User: What surface does this antibody Fv cover on its target, a phosphopantetheine-containing protein from Bacillota?

Target: MDSVKIIRNFINENLITFNEDAAFTDEDDIFKLGFVNSLFAMKLLTFIENEFNIKVENEEMELSNFNSVSNIVGFIDRKIKNN

Starting design: VH: EVQLVQSGAEVKKPGESLKISCKGSGYTFTDYATGWVRQMPGKGLEWMGIIFNDNLGARYSPSFQGQVTISADKSITTAYLQWSSLKASDTAMYYCARIEDNDNADYWGQGTLVTVSS VL: DIVMTQTPLSSPVTLGQPASISCRSSQSLVDDYGLRQLSWLQQRPGQPPRLLIYDVSNRASGVPDRFSGSGAGTDFTLKISRVEAEDVGVYYCMQEFLWPFTFGGGTKVEIK

Folding the sequences together gives this model.
Amino acid sequence: MDSVKIIRNFINENLITFNEDAAFTDEDDIFKLGFVNSLFAMKLLTFIENEFNIKVENEEMELSNFNSVSNIVGFIDRKIKNN
Amino acid sequence: EVQLVQSGAEVKKPGESLKISCKGSGYTFTDYATGWVRQMPGKGLEWMGIIFNDNLGARYSPSFQGQVTISADKSITTAYLQWSSLKASDTAMYYCARIEDNDNADYWGQGTLVTVSS
Amino acid sequence: DIVMTQTPLSSPVTLGQPASISCRSSQSLVDDYGLRQLSWLQQRPGQPPRLLIYDVSNRASGVPDRFSGSGAGTDFTLKISRVEAEDVGVYYCMQEFLWPFTFGGGTKVEIK
């Protein structure tokens, strides 16, 4: 399955606003836009570990790795290649 | 008003299983996470893990990974903490807490005392 | 894991006098987004923990204004401006910045 599509779907399922106008690009920072909350970060980490069978280390738990679709997918791709 | 009500105290023997509960009320259960915290007798607090009440994904602190199971039943707004085989070192007070959207543990259950002795 | 170091371990205080509790983290609790996820909890004798202060300095609902939090980076402080009998208990700092969340070792406040 396409990682970009999986991550887009997950973000859309966790938007904190019920609003069809909550559009974002793959490069948009979803935390700065206020589309997701701080709890979402930990939920995302749990989801990507399970979905992609990877381990996110404590040293890698920075919002800059996970603040956009592009950054999340880039992180996943790096972890898969290095494993 | 927000309440977390835990199941009652337990006295068990080593090797027995146990499942304790934490029922949330007064809030939309699936909007929050539920965490479990251990307090050993005379000691401080330690996070055991959390569960996201909507998708039931659980995250464990490393020292508790594989030692307990955290689960929830959305239909009765209840989170659980479970051991398959208790040890004497599991004797402690166990608290549940609601984790709100900025990661704060804003409401706490009354605690469940678990005593494990041979 | 982020280590949280609290001092003092015990703080005997005369009624009506101030108390000050220090908490130091092993790494900064501030990121590029300005998140400051440091809380203080109160545990009265025989009771569950209670949230006092969140995000370093914000009082939780129902918490008297004699409680205040401050700090930045790695150094955080809880102050009680005038200790009352009901303030007896153990106080914990807690970081919610990185998983696993971790607590300080606790500071016992008692009336001398």

Advisor: It covers a mostly helical patch around target S38, L39, M42, K43 and T46, and reaches a neighboring area around D29, L63 and N67. Every structure and binding effect here comes from computation, not experiment. HC and LC mark the binder's heavy and light chain residues, numbered sequentially along each chain rather than by an antibody scheme.

User: Where does HC R59K stand relative to the start?

Advisor: Behind it in predicted binding, so arginine stays. Lysine keeps the salt bridge to target E49 but loses the hydrogen bond to T46 and the contact with M42. Charge alone apparently cannot replace those interactions.

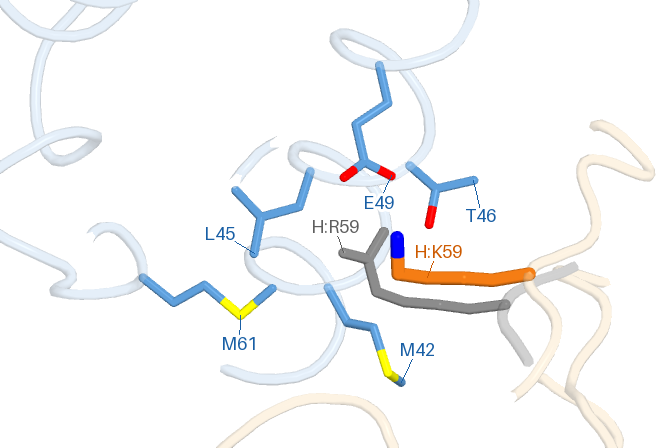
HC R59K is shown with the old side chain gray, the new one orange, and target residues, including M42, T46 and E49, blue. Each close-up shows one of several predicted models, with close polar atoms joined by dashes; the discussion ignores those that don't recur across predictions.

User: True or false: HC D101G would cost some binding.

Advisor: False; predicted binding improves, and the change is kept. Aspartate's contact with target N37 goes, but glycine retains the backbone-to-backbone hydrogen bonds with S38 and L39 and adds another bond to S38. Having no side chain may let the loop settle closer.

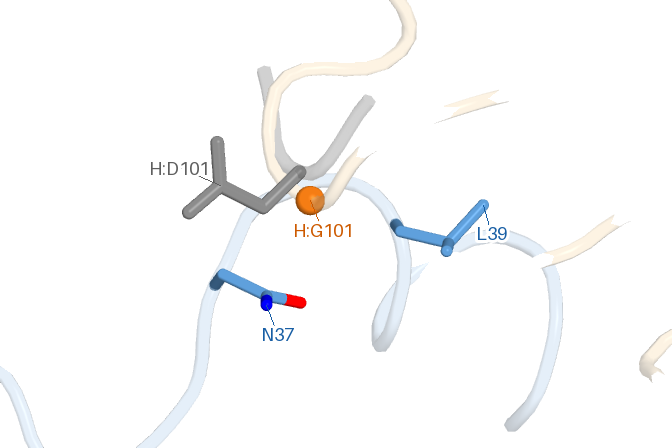
HC D101G is shown beside target N37 and L39.

User: Could HC G101L boost binding?

Advisor: No, predicted binding falls sharply, so glycine stays. Leucine touches target L39 and makes a backbone hydrogen bond to N37, but the backbone pairing with S38 and L39 disappears. Its bulk probably displaces the loop.

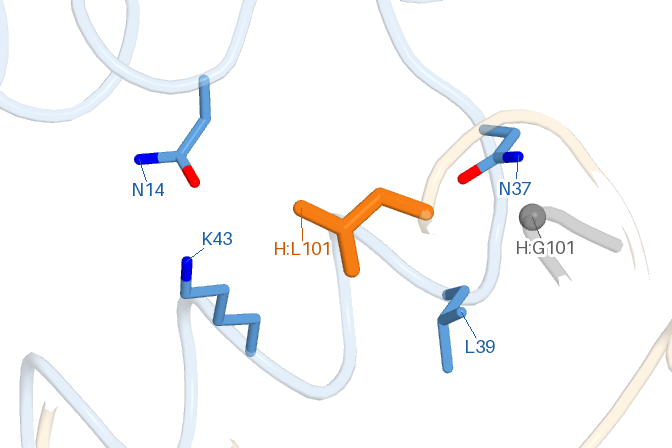
HC G101L is shown near target N37, L39 and K43.

User: Would HC I50D hurt how the binder sticks?

Advisor: Yes, it is predicted to hurt badly, and is dropped. Isoleucine rests against target M42, while the variant has no reliable modelled placement. Burying a charge beside methionine is a plausible cause.

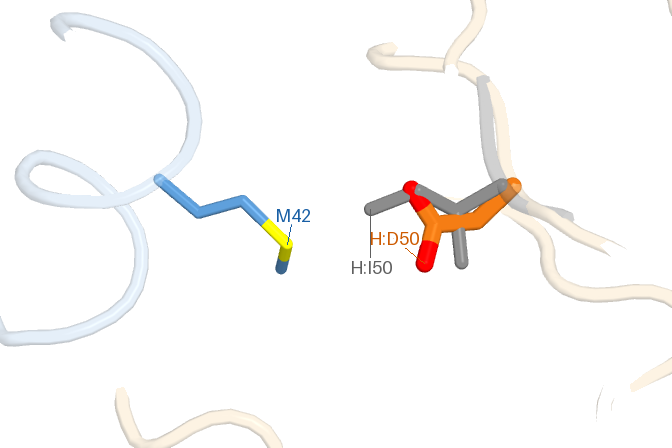
HC I50D is overlaid on the earlier design's pose beside target M42.

User: HC R59T/E100F/G101I: good idea or bad idea for binding?

Advisor: Bad idea by the prediction; binding drops steeply, and none is kept. The changes replace the binder's partners for target T46, E49, S38 and L39, along with a glutamate that only grazes L39. The new complex cannot be placed with confidence, and no single change can be blamed.

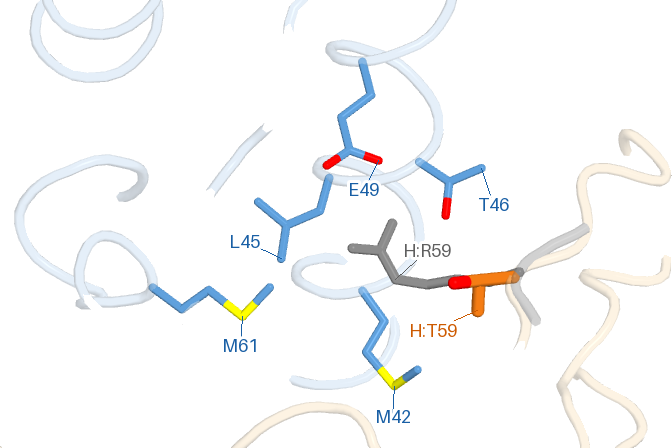
HC R59T is shown with target M42, T46 and E49.

User: Where does HC A58V/E100R with LC D31E stand against the best design so far?

Advisor: Far behind in predicted binding, so it is discarded. HC 58 and 100 only brush target T46 and L39, before and after, while LC 31 loses its faint touch on target L63. Elsewhere, HC R59 loses its hydrogen bond to target T46 and HC F52 its packing there, suggesting indirect disruption.

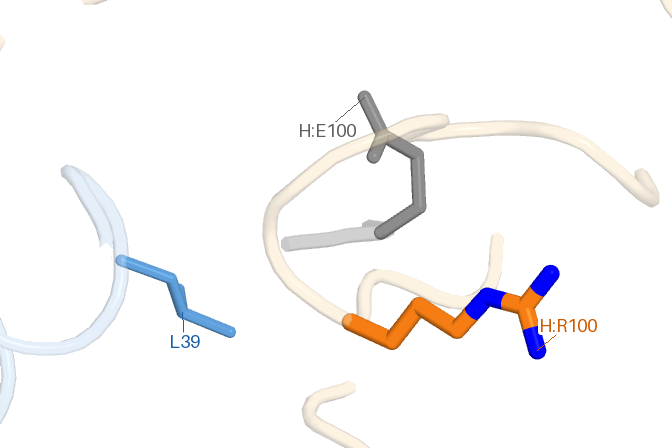
HC E100R is shown near target L39.

User: True or false: HC D103L would cost some binding.

Advisor: False; it gains predicted binding and joins HC D101G in the best design so far. Aspartate hydrogen-bonds to target S38, whereas leucine lies against S38, L39 and M42. Covering those nonpolar neighbors seems to outweigh losing that bond and the extra one from HC G101.

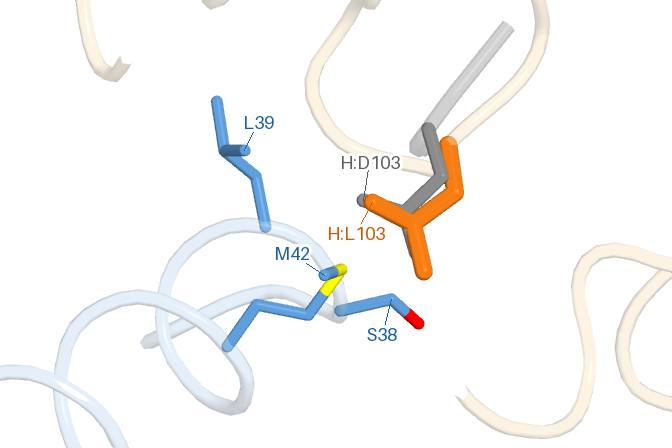
HC D103L is shown with target S38, L39 and M42.

User: Could HC N102T with LC R36M/F101Y strengthen binding?

Advisor: No, it is expected to reduce binding and is set aside. Before and after, HC 102 skims target S38, LC 36 has no lasting contact, and LC 101 sits against target M42. The contacts do not explain the loss.

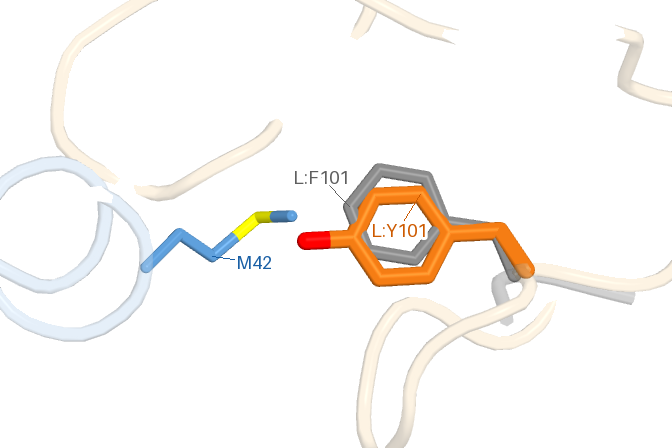
LC F101Y is shown beside target M42.

User: Would HC F52Q hurt binding?

Advisor: Yes, the predicted loss is large, so phenylalanine stays. Glutamine still meets target L39, M42 and K43 but not T46, and HC L56 loses target F10, K43 and F47. The ring may both cover the helix and brace its own loop.

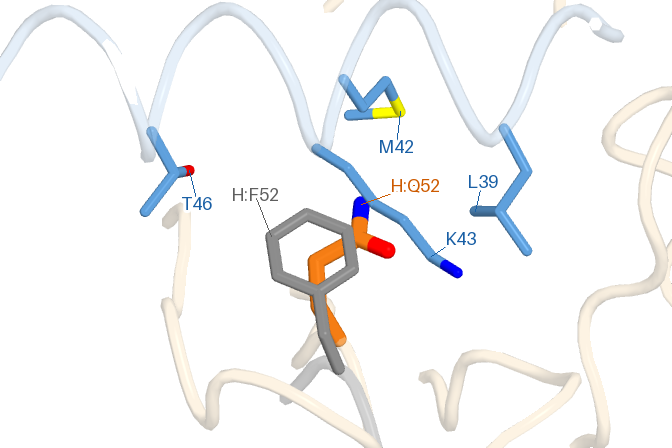
HC F52Q is shown against target L39, M42, K43 and T46.

User: HC R59W with LC D32I/Q37F: good idea or bad?

Advisor: Good idea; predicted affinity rises, and all three carry forward. Tryptophan gives up the salt bridge to target E49, but still hydrogen-bonds to T46 and adds packing against M42 and L45. The two LC positions previously lack stable contacts; now LC I32 meets target L63 and S64, and LC F37 meets target S38. Broader nonpolar coverage may explain the gain, though this design cannot apportion the credit.

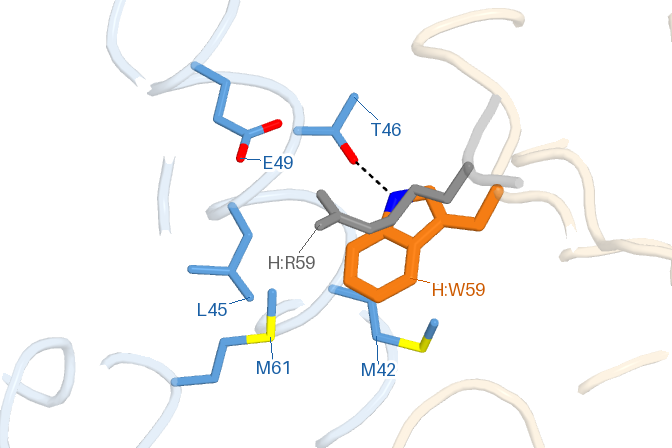
HC R59W is shown with target M42, L45, T46 and E49.

User: Where does HC L56V stand against the best design so far?

Advisor: About level in predicted binding, and leucine is retained. The shorter valine keeps target K43, T46 and F47 but misses F10, which suggests that this contact is dispensable.

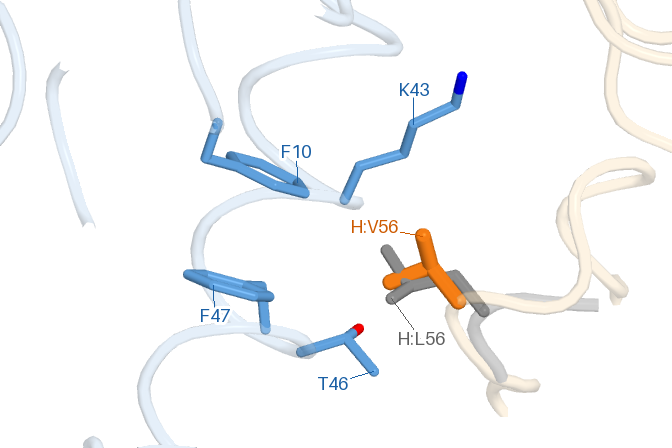
HC L56V is shown among target F10, K43, T46 and F47.

User: True or false: HC F52D would cost binding.

Advisor: True; much predicted binding is lost, and the change is rejected. Aspartate forms a salt bridge with target K43 but abandons L39, M42 and T46, and HC L56 again sheds contacts. As with glutamine, a polar group seems a poor substitute for the broad ring.

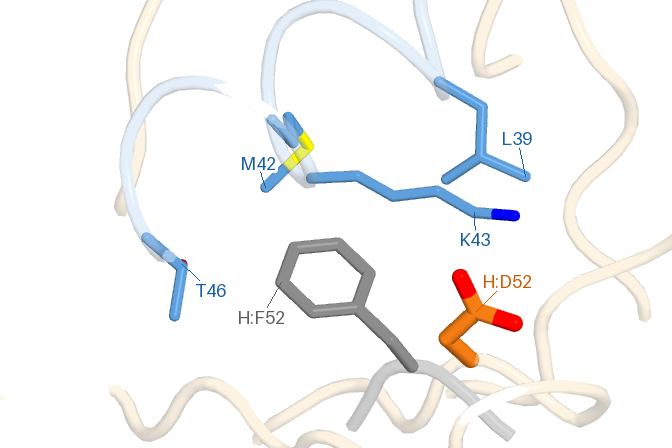
HC F52D is shown against target L39, M42, K43 and T46.

User: Could LC F101Y alone boost binding?

Advisor: No, predicted binding stays level, and phenylalanine remains. Either ring contacts target M42, so the hydroxyl appears tolerated. That points toward HC N102T or LC R36M for the earlier loss, although the surrounding design now differs.

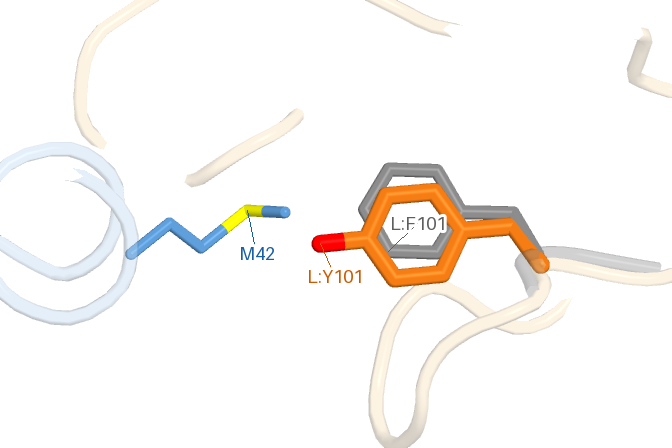
LC F101Y is shown next to target M42.

User: Would HC A33Y weaken the binder's hold?

Advisor: Yes, severely in the prediction, so alanine stays. Its methyl group touches target L39, and tyrosine may simply not fit there. The variant yields no trustworthy arrangement to confirm that.

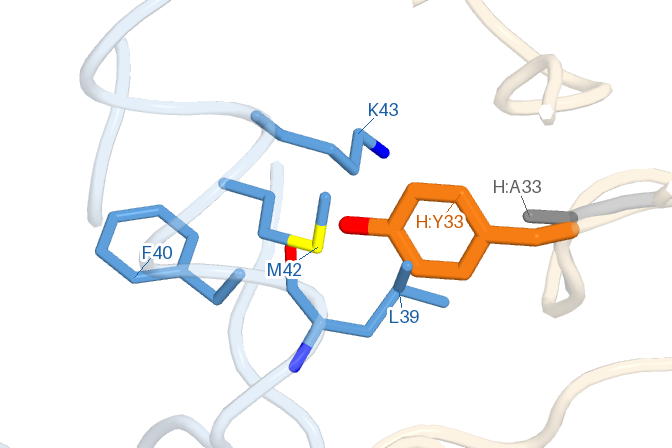
HC A33Y is overlaid on the earlier design's pose near target L39, F40, M42 and K43.

User: HC W59R: good idea or bad?

Advisor: Neither; predicted binding holds steady, and tryptophan is kept. Arginine trades packing on target M42 and L45 for the E49 salt bridge, while LC L98 and W99 regain target M61 and M42. Both arginine and tryptophan hydrogen-bond to target T46, unlike lysine. This reversal suggests that LC D32I/Q37F supplies most of the earlier gain.

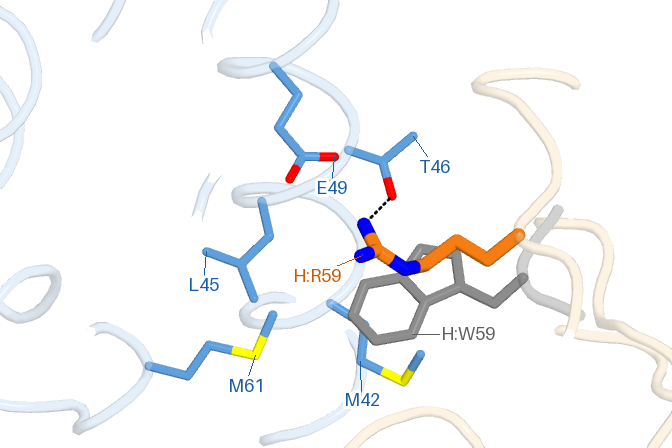
HC W59R is shown with target M42, L45, T46 and E49.

User: Where does HC A33R/L103G with LC F101W stand?

Advisor: Far behind the best design so far in predicted binding, so none is adopted. The original residues together cover target S38, L39 and M42, and the variant has no dependable pose. Crowding from the two larger side chains, or the cavity left by leucine, could be responsible.

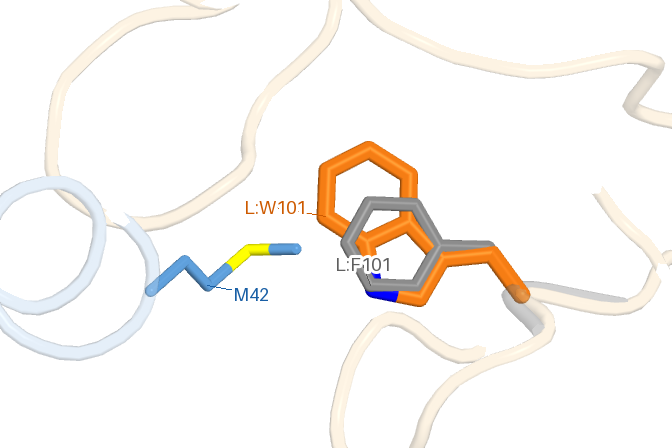
LC F101W is overlaid on the earlier design's pose beside target M42.

User: True or false: LC D31A/I32V/Y33R would cost binding.

Advisor: True, predicted binding falls greatly, and the changes are dropped. All three positions lose their packing against target L63. Tyrosine's hydrogen bonds to target D29 and N67 vanish too, and arginine puts a positive charge near target K32. Lost packing and repulsion may both contribute, but cannot be separated here.

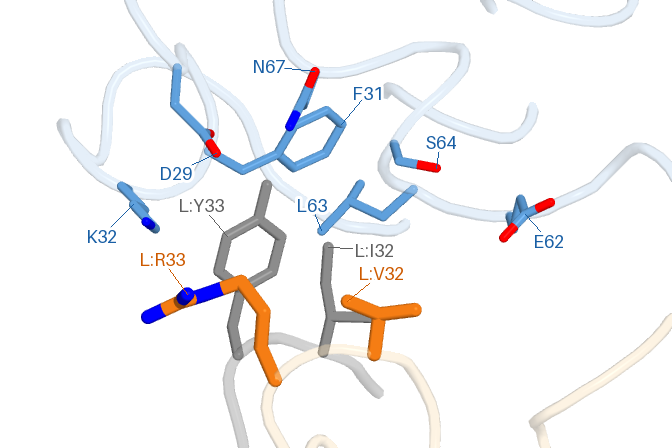
LC I32V/Y33R is shown with target D29, K32, E62, L63 and N67.

User: Could HC E100D improve binding?

Advisor: No, predicted binding is about unchanged, and glutamate stays. Either acid only grazes target L39, so shortening the side chain probably alters little.

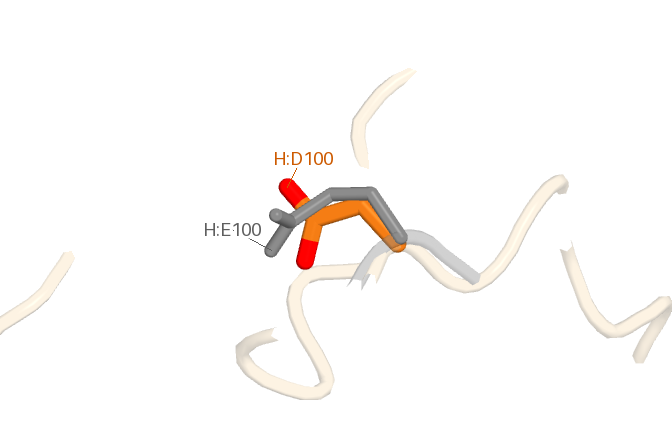
HC E100D is shown with no target residue close enough to draw.

User: Which design is best overall?

Advisor: The one carrying HC R59W/D101G/D103L and LC D32I/Q37F. It is predicted to bind far better than the start, with a confidently modelled interface.

Final design: VH: EVQLVQSGAEVKKPGESLKISCKGSGYTFTDYATGWVRQMPGKGLEWMGIIFNDNLGAWYSPSFQGQVTISADKSITTAYLQWSSLKASDTAMYYCARIEGNLNADYWGQGTLVTVSS VL: DIVMTQTPLSSPVTLGQPASISCRSSQSLVDIYGLRFLSWLQQRPGQPPRLLIYDVSNRASGVPDRFSGSGAGTDFTLKISRVEAEDVGVYYCMQEFLWPFTFGGGTKVEIK

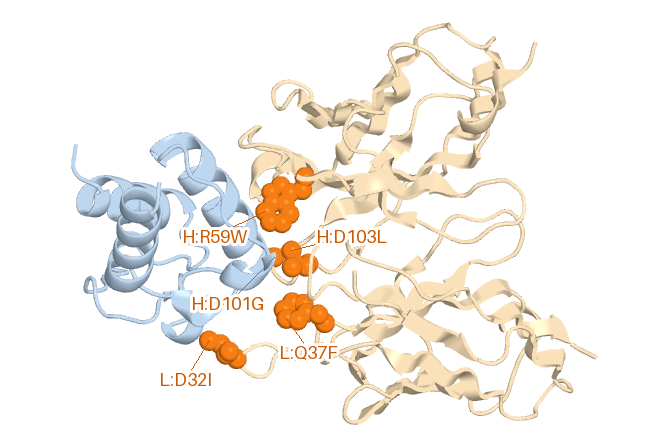
The whole final complex is shown with the target pale blue, the binder pale orange, and side chains that differ from the start as orange spheres.

User: What does this target want from a binder?

Advisor: The predictions favor nonpolar cover over target L39 and M42: a small HC A33, aliphatic HC I50 and L103, and aromatic rings at HC 52 and LC 101. They favor glycine at HC 101, pairing its backbone with target S38 and L39, and tryptophan or arginine at HC 59, hydrogen-bonding to target T46. Leucine or valine serves at HC 56, beside the HC D54 salt bridge to target K43.

LC I32 and F37 are favored as a pair, reaching target L63, S64 and S38, while LC Y33 combines packing with hydrogen bonds to target D29 and N67.

The predictions argue against aspartate at HC 50, polar replacements at HC 52, bulk at HC 33 or 101, and lysine at HC 59. Less certainly, they also disfavor a positive charge facing target K32.